A cysteine, the first in a Cys-Pro-Leu-Cys motif, marks the binding site on this target, a thioredoxin-like fold domain-containing protein from unclassified Candidatus Peregrinibacteria. All structures and outcomes here are computed predictions, untested by experiment.

Target: MTTFEVISADCPLCRTTLKTLRSAIEKRGCGCKVVEHRCQGDECCEPAKSHDVKAVPTVIRDGKTVHVGKLTQQEAEALLPSR

Starting minibinder: GKLNMSKKEARRIARLVRERIRKMPPSAIIVGATPEQMIEQYRQEFGENVAVEEDDEMVVFIFLEKNGNVRAHGYVKESPDRLRLYQFNVKDLQ

Predicted complex (target, then binder):
């Protein structure tokens, strides 16, 4: 079971990143989980600190950072486990 | 609802944002998008319900949320694809 964690803020780019990742997962049908961690204010949330995340959006797969910044549909599909 | 804001008022709000951010830390560091790409993202999400004010140092978005709140997001341009985000309720700026 693949689990994605998305470190985000309240901005359209982060929302689009999450939506794109979820869309790719649904298209693939892999049963992958997605958890969003929203950082607000002058401190990042605990998951951002534990993964040394300094900028958003950041995608983490099974505890490892796999993407930082804007995510295209093609990039999201490439992050999924093999069929 | 619909955002009903003149260009003059949008410029005034943007000026207030520029003044306020000098005294506060950013809410987040956004990477992987240029100011132009961020403008596209805000217009995609908010349509006619966002006003954009930009200069060499910042881009400011003033937008209407579904709940009726008018918000302002200021992005300070640190590098070509690195932006510091500051967030406000417009009512708190006035």
């Amino acid at each position: 079971m693949t689990t994605f964690e998305v470190i985000s803020a309240d901005c359209p780019l982060c929302r689009t990143t999450l939506k794109t990742l979820r869309s790719a997962i649904e298209k693939r049908g892999c049963g992958c989980k997605v958890v969003e961690h929203r950082c607000q204010g002058d401190e990042c949330c605990e998951p951002a600190k534990s993964h040394d995340v300094k900028a958003v959006p950041t995608v983490i797969r099974d505890g490892k950072t796999v993407h930082v910044g804007k995510l295209t549909q093609q990039e999201a599909e490439a992050l999924l486990p093999s069929r | 609802g619909k955002l009903n804001m003149s260009k003059k008022e949008a410029r005034r709000i943007a000026r207030l944002v520029r003044e306020r951010i000098r005294k506060m830390p950013p809410s987040a560091i956004i990477v992987g998008a240029t100011p132009e790409q961020m403008i596209e993202q805000y217009r995609q999400e908010f349509g006619e319900n966002v006003a954009v004010e930009e200069d060499d140092e910042m881009v400011v978005f003033i937008f209407l949320e579904k709940n009726g709140n008018v918000r302002a997001h200021g992005y300070v341009k640190e590098s070509p694809d690195r932006l510091r985000l500051y967030q406000f309720n417009v009512k708190d700026l006035q």

Each variant is compared with the parent, the best design so far. Edited residues belong to the binder, and their contact partners to the target.

Problem. In the binder's first strand, Ile29 rests against Ala55 and pairs backbones with Val56. Would I29F change predicted binding?

Solution. Yes, it weakens. Phe29 lies against Ala9, Cys39, Gly41 and Asp42, and the pose shifts, bringing binder Ile30 and Gly32 opposite Val56. Binder Ala33 loses Leu13. The ring apparently displaces the strand without adequate compensation.

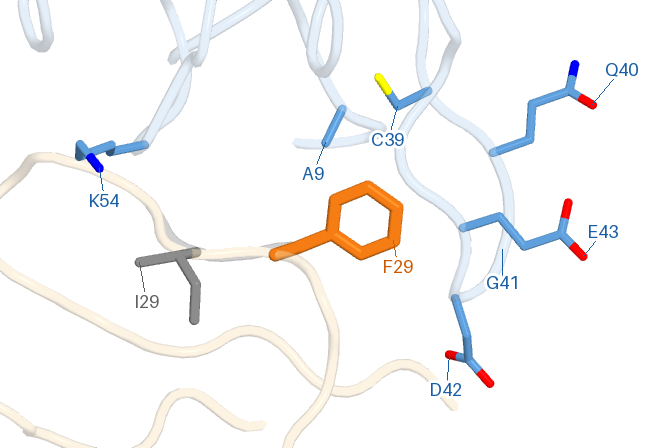
I29F near target Ala9, Cys39 and Asp42, with the old side chain gray, the new orange and target residues blue. These views use one predicted model apiece and draw its polar contacts as dashes; the text counts only contacts that most of the models share.

Problem. Strand residue Ile30 grazes Ala9, Cys11, Leu13 and Val56; Glu45, in the second helix, contacts Pro12 and salt-bridges Arg15. How does I30V with E45I alter the modelled interaction?

Solution. It is greatly diminished. Val30 meets Cys11 and Val56, but Ile45 keeps only Pro12, and binder Ala33 and Met38 lose Leu13. The missing salt bridge may matter, though neither edit is isolated.

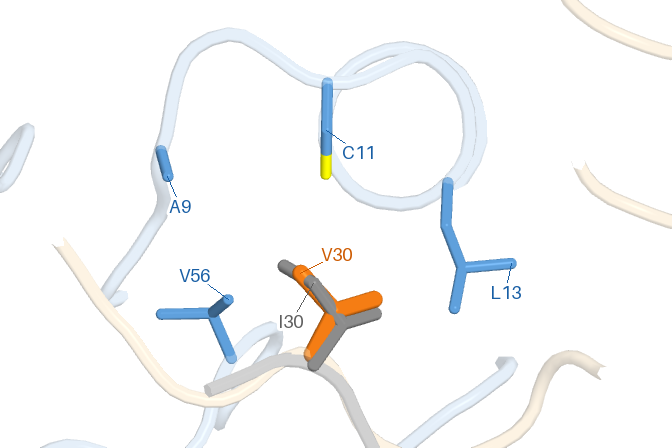
I30V with target Ala9, Cys11, Leu13 and Val56.

Problem. On that helix, Gln41 touches Leu13 and hydrogen-bonds to Thr16, while Glu45 pairs with Arg15. Q41F with E45M: predicted gain, loss or wash?

Solution. A large loss. Phe41 contacts Pro12 and Leu13, and Met45 contacts Pro12 and Arg15. Nonpolar packing seems a poor replacement for the hydrogen bond and salt bridge together.

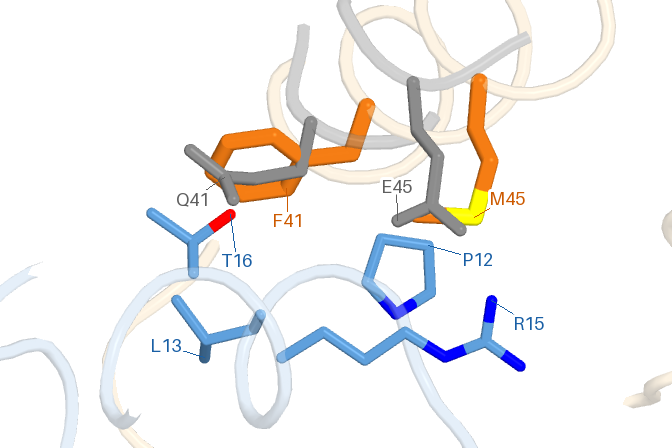
Q41F and E45M with target Pro12, Leu13, Arg15 and Thr16.

Problem. Ile30 only brushes the target around Cys11 and Val56. What affinity change is expected for I30Q?

Solution. A large increase, making this the parent. The pose shifts: Gln30 pairs backbones with Val56 in place of binder Ile29, which moves to Cys39, and binder Ala28 bonds to Asp42's backbone. Since Gln30 bonds through its main chain, the benefit probably comes from repositioning the strand.

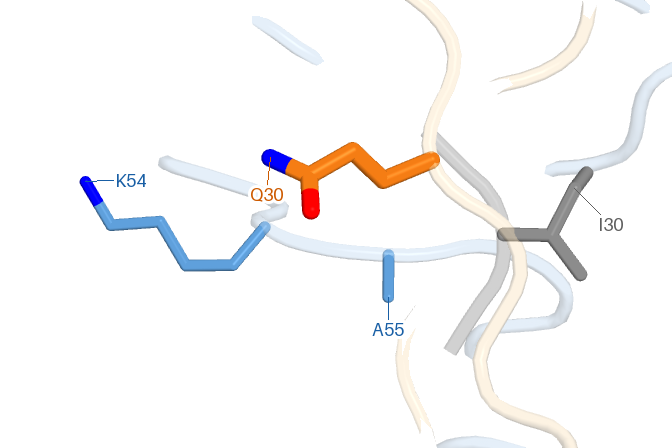
I30Q near target Lys54 and Ala55, with the old binder overlaid on the new pose.

Problem. Loop residue Ala28 pairs backbones with Asp42 and touches Glu43; strand residue Gly32 pairs with Val56. Does A28E with G32A strengthen predicted binding?

Solution. Yes, and both edits enter the parent. Those contacts persist, Glu28 adds a hydrogen bond to Cys44's backbone, and binder Ile29 trades Cys39 for Glu43 and Cys44. The new bond may help, as may alanine's lower flexibility; their shares are unknown.

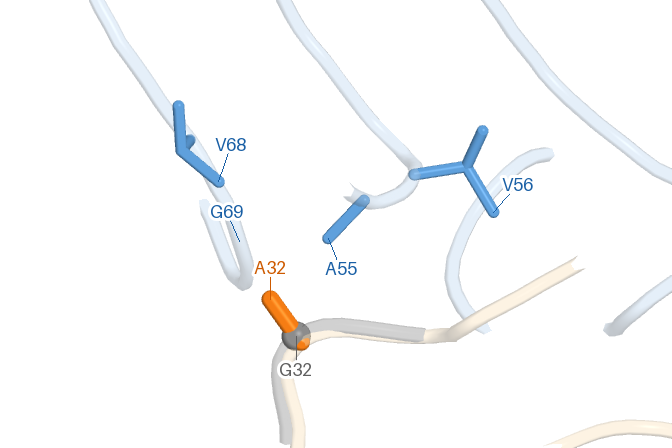
G32A with target Ala55, Val56, Val68 and Gly69.

Problem. Arg71, in the fourth strand, initially salt-bridged Asp10 but now hardly reaches it. Is R71E predicted to weaken or strengthen the grip?

Solution. Neither, and the parent stands. Glu71 has no lasting contact, so the position is probably too peripheral for charge to matter.

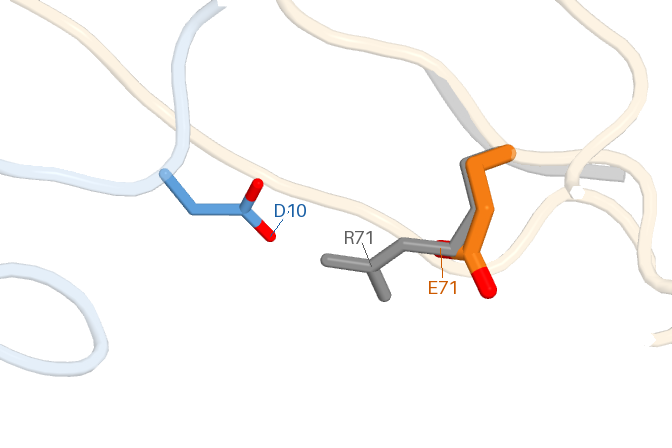
R71E with target Asp10.

Problem. Helix residue Met38 lies against Cys11 and Leu13, and fourth-strand His73 against Asp10. Would M38L with H73Y change predicted binding?

Solution. Essentially no. Leu38 only skims Leu13, while Tyr73 adds a hydrogen bond to Asp10. The changes could offset each other, or both be minor.

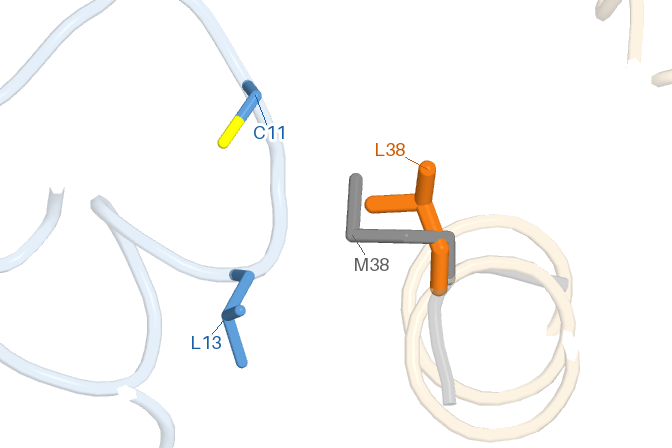
M38L with target Cys11 and Leu13.

Problem. Ile29 nestles against Asp42, Glu43 and Cys44; Gln30 touches Ala55 and pairs with Val56. How does I29F with Q30D alter the modelled interaction?

Solution. It is diminished. Phe29 additionally reaches Ala9, Cys39, Lys54 and Val56, while Asp30 pairs backbones with Lys54 and Val56 but leaves Ala55. The broader contact does not explain the loss, though phenylalanine also fared poorly here earlier.

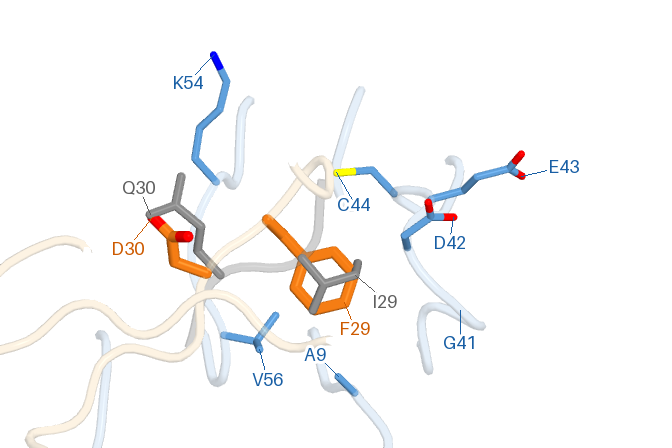
I29F and Q30D with target Asp42, Glu43, Cys44, Lys54 and Val56.

Problem. Glu28 touches Glu43 and bonds to the backbones of Asp42 and Cys44; Met38 covers Cys11 and Leu13. E28L with M38F: predicted gain, loss or wash?

Solution. A large loss. Leu28 merely leans on Asp42, and Phe38 makes no stable contact. Two parts of the interface loosen together, so either edit could be responsible.

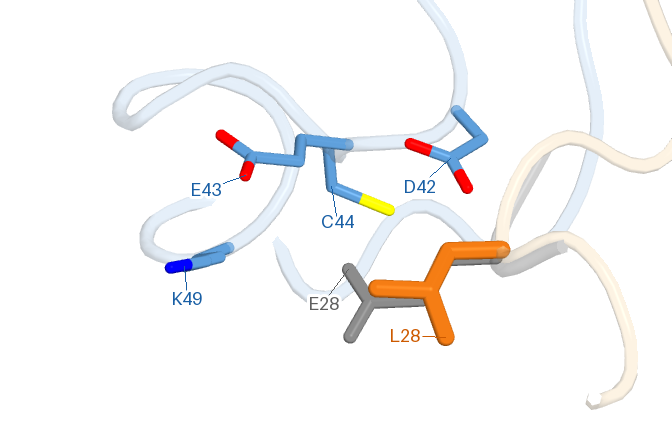
E28L with target Asp42, Glu43, Cys44 and Lys49.

Problem. Ala33, in the loop after the first strand, grazes Leu13. What affinity change is expected for A33F?

Solution. A large decrease. Phe33 reaches Leu13, Pro57, Gly69 and Lys70, but binder Val31 and Met38 lose Cys11, and binder Gln41 loses Pro12. The ring probably props the binder away from the cysteine motif.

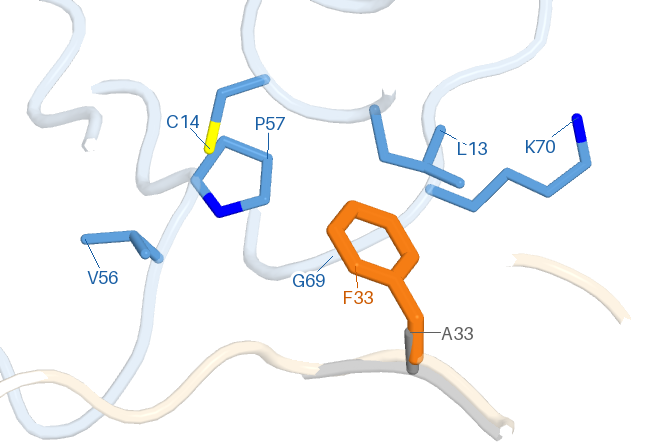
A33F with target Leu13, Pro57, Gly69 and Lys70.

Problem. Glu28 holds the Asp42–Cys44 loop, and Arg71 brushes Asp10. Does E28Q with R71K strengthen predicted binding?

Solution. No, it stays about the same. Gln28 reproduces glutamate's contacts, and Lys71 remains marginal. Hydrogen bonding at position 28 seems to matter more than charge.

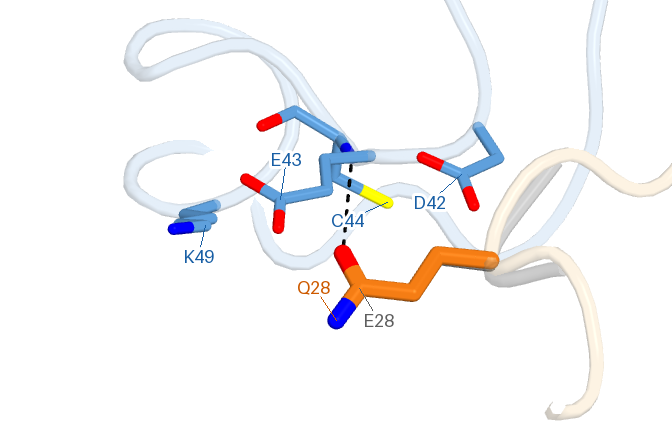
E28Q with target Asp42, Glu43, Cys44 and Lys49.

Problem. Gln87, in the fifth strand, hydrogen-bonds to Gly41's backbone. Is Q87S predicted to weaken or strengthen the grip?

Solution. Neither. The shorter serine loses contact, suggesting that this bond contributes little.

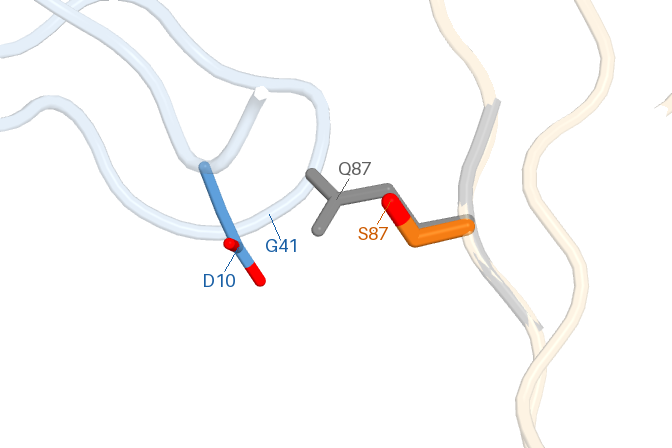
Q87S with target Asp10 and Gly41.

Problem. Gln41 touches Pro12 and Leu13 and hydrogen-bonds to Thr16. Would Q41L change predicted binding?

Solution. Essentially no. Leu41 keeps only Leu13, so the Thr16 bond looks dispensable. This casts suspicion on E45M or phenylalanine's bulk in the earlier Q41F variant.

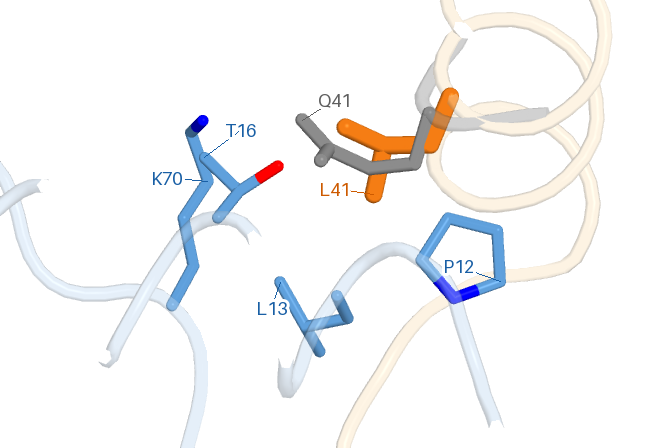
Q41L with target Pro12, Leu13 and Thr16.

Problem. Phe46, in the second helix, skims Pro12 and Arg15. How does F46W alter the modelled interaction?

Solution. It is essentially unaltered. Trp46 only grazes Pro12; the larger ring apparently finds nothing to fill.

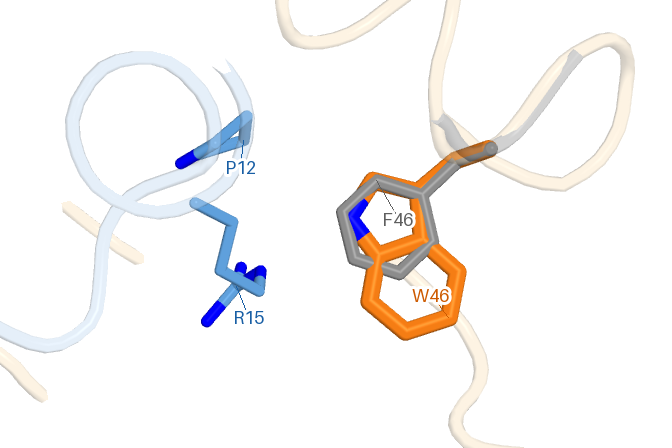
F46W with target Pro12 and Arg15.

Problem. Glu28 bonds to the Asp42–Cys44 loop, and Ile29 rests against it. E28V with I29K: predicted gain, loss or wash?

Solution. A loss. Val28 touches that loop without hydrogen bonds, and Lys29 leaves it for Gly41's backbone. Either the lost bonds or the lost packing could account for this.

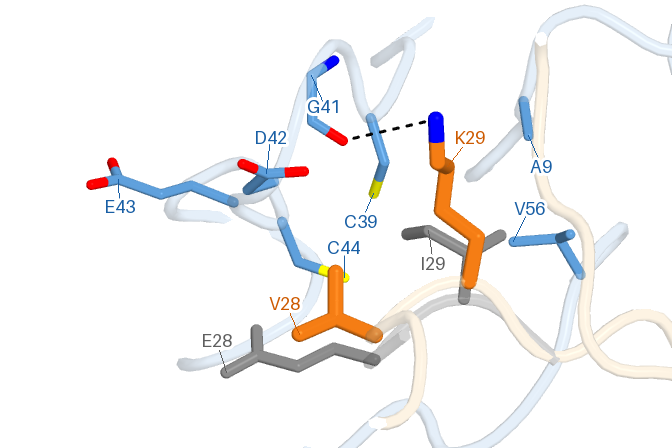
E28V and I29K with target Gly41, Asp42, Glu43 and Cys44.

Problem. Loop residue Ser27 hydrogen-bonds to Asp42's backbone. What affinity change is expected for S27D?

Solution. A decrease. Asp27 touches Gly41 and Asp42 without that bond, and binder Glu28 loses its hold on the loop. Repulsion from the target's Asp42 and Glu43 is a plausible cause.

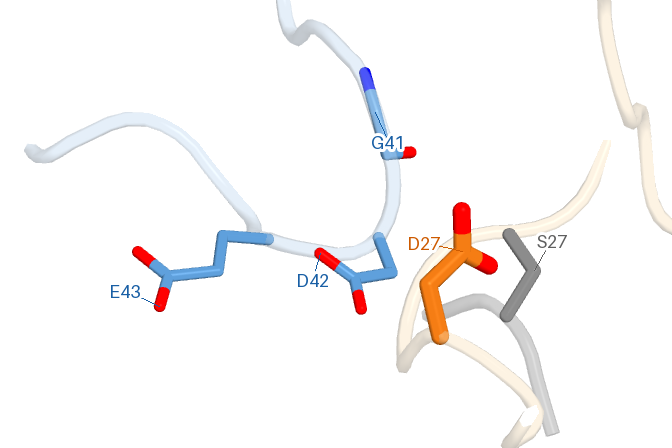
S27D with target Gly41, Asp42 and Glu43.

Problem. His73 rests against Asp10. Does H73Y alone strengthen predicted binding?

Solution. No, it stays about the same, despite the added hydrogen bond to Asp10. This suggests that M38L, its earlier companion, is also roughly neutral.

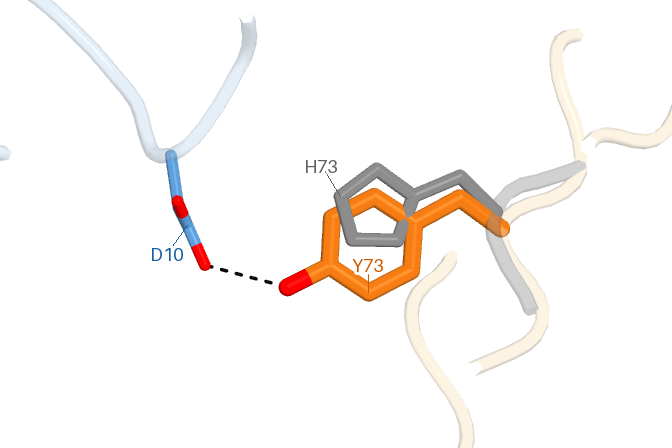
H73Y with target Asp10.

Problem. Ile29 sits against Asp42, Glu43 and Cys44. Is I29K alone predicted to weaken or strengthen the grip?

Solution. It weakens it. Lys29 only brushes Ala9, Cys39 and Gly41, and binder Glu28 loses its backbone bond to Asp42. Lysine forms no salt bridge with the acidic loop, so isoleucine's compact packing seems more valuable than a positive charge.

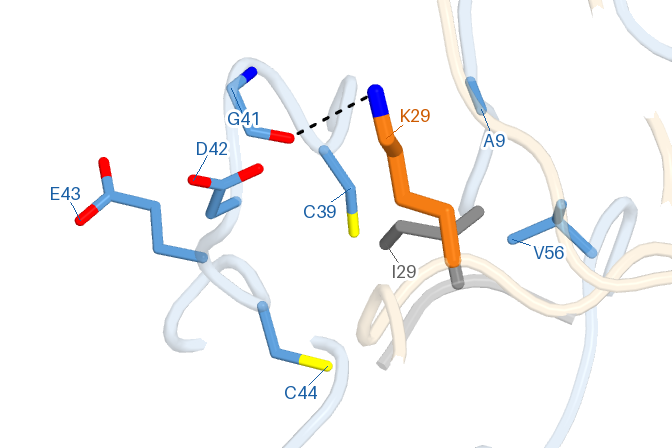
I29K with target Ala9, Cys39, Gly41 and Asp42.

The best design carries A28E, I30Q and G32A. It is predicted to bind far better than the start, with a confidently modelled interface.

Final sequence: GKLNMSKKEARRIARLVRERIRKMPPSEIQVAATPEQMIEQYRQEFGENVAVEEDDEMVVFIFLEKNGNVRAHGYVKESPDRLRLYQFNVKDLQ

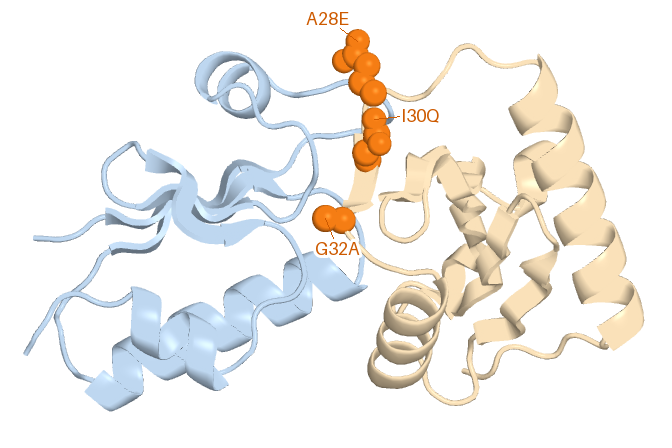
The final complex, with the target pale blue, the binder pale orange and side chains changed from the start as orange spheres.

The predictions favor a binder strand that pairs with target Val56 through positions 30 and 32, with glutamine at 30, alanine at 32, and Val31 against target Cys11. The target's Asp42–Cys44 loop is best served by serine at binder position 27, a hydrogen-bonding glutamate or glutamine at 28, and isoleucine at 29.

On the binder's helix, they favor methionine or leucine at 38 and glutamine or leucine at 41, facing target Leu13. Glu45 is worth keeping opposite target Arg15, although it is never edited alone. Binder positions 46, 71, 73 and 87 tolerate the replacements tried.

The predictions argue against phenylalanine or lysine at 29, aspartate at 27, and bulk at 33. Extra contacts appear to be a poor bargain when they unseat the strand or the loop before it.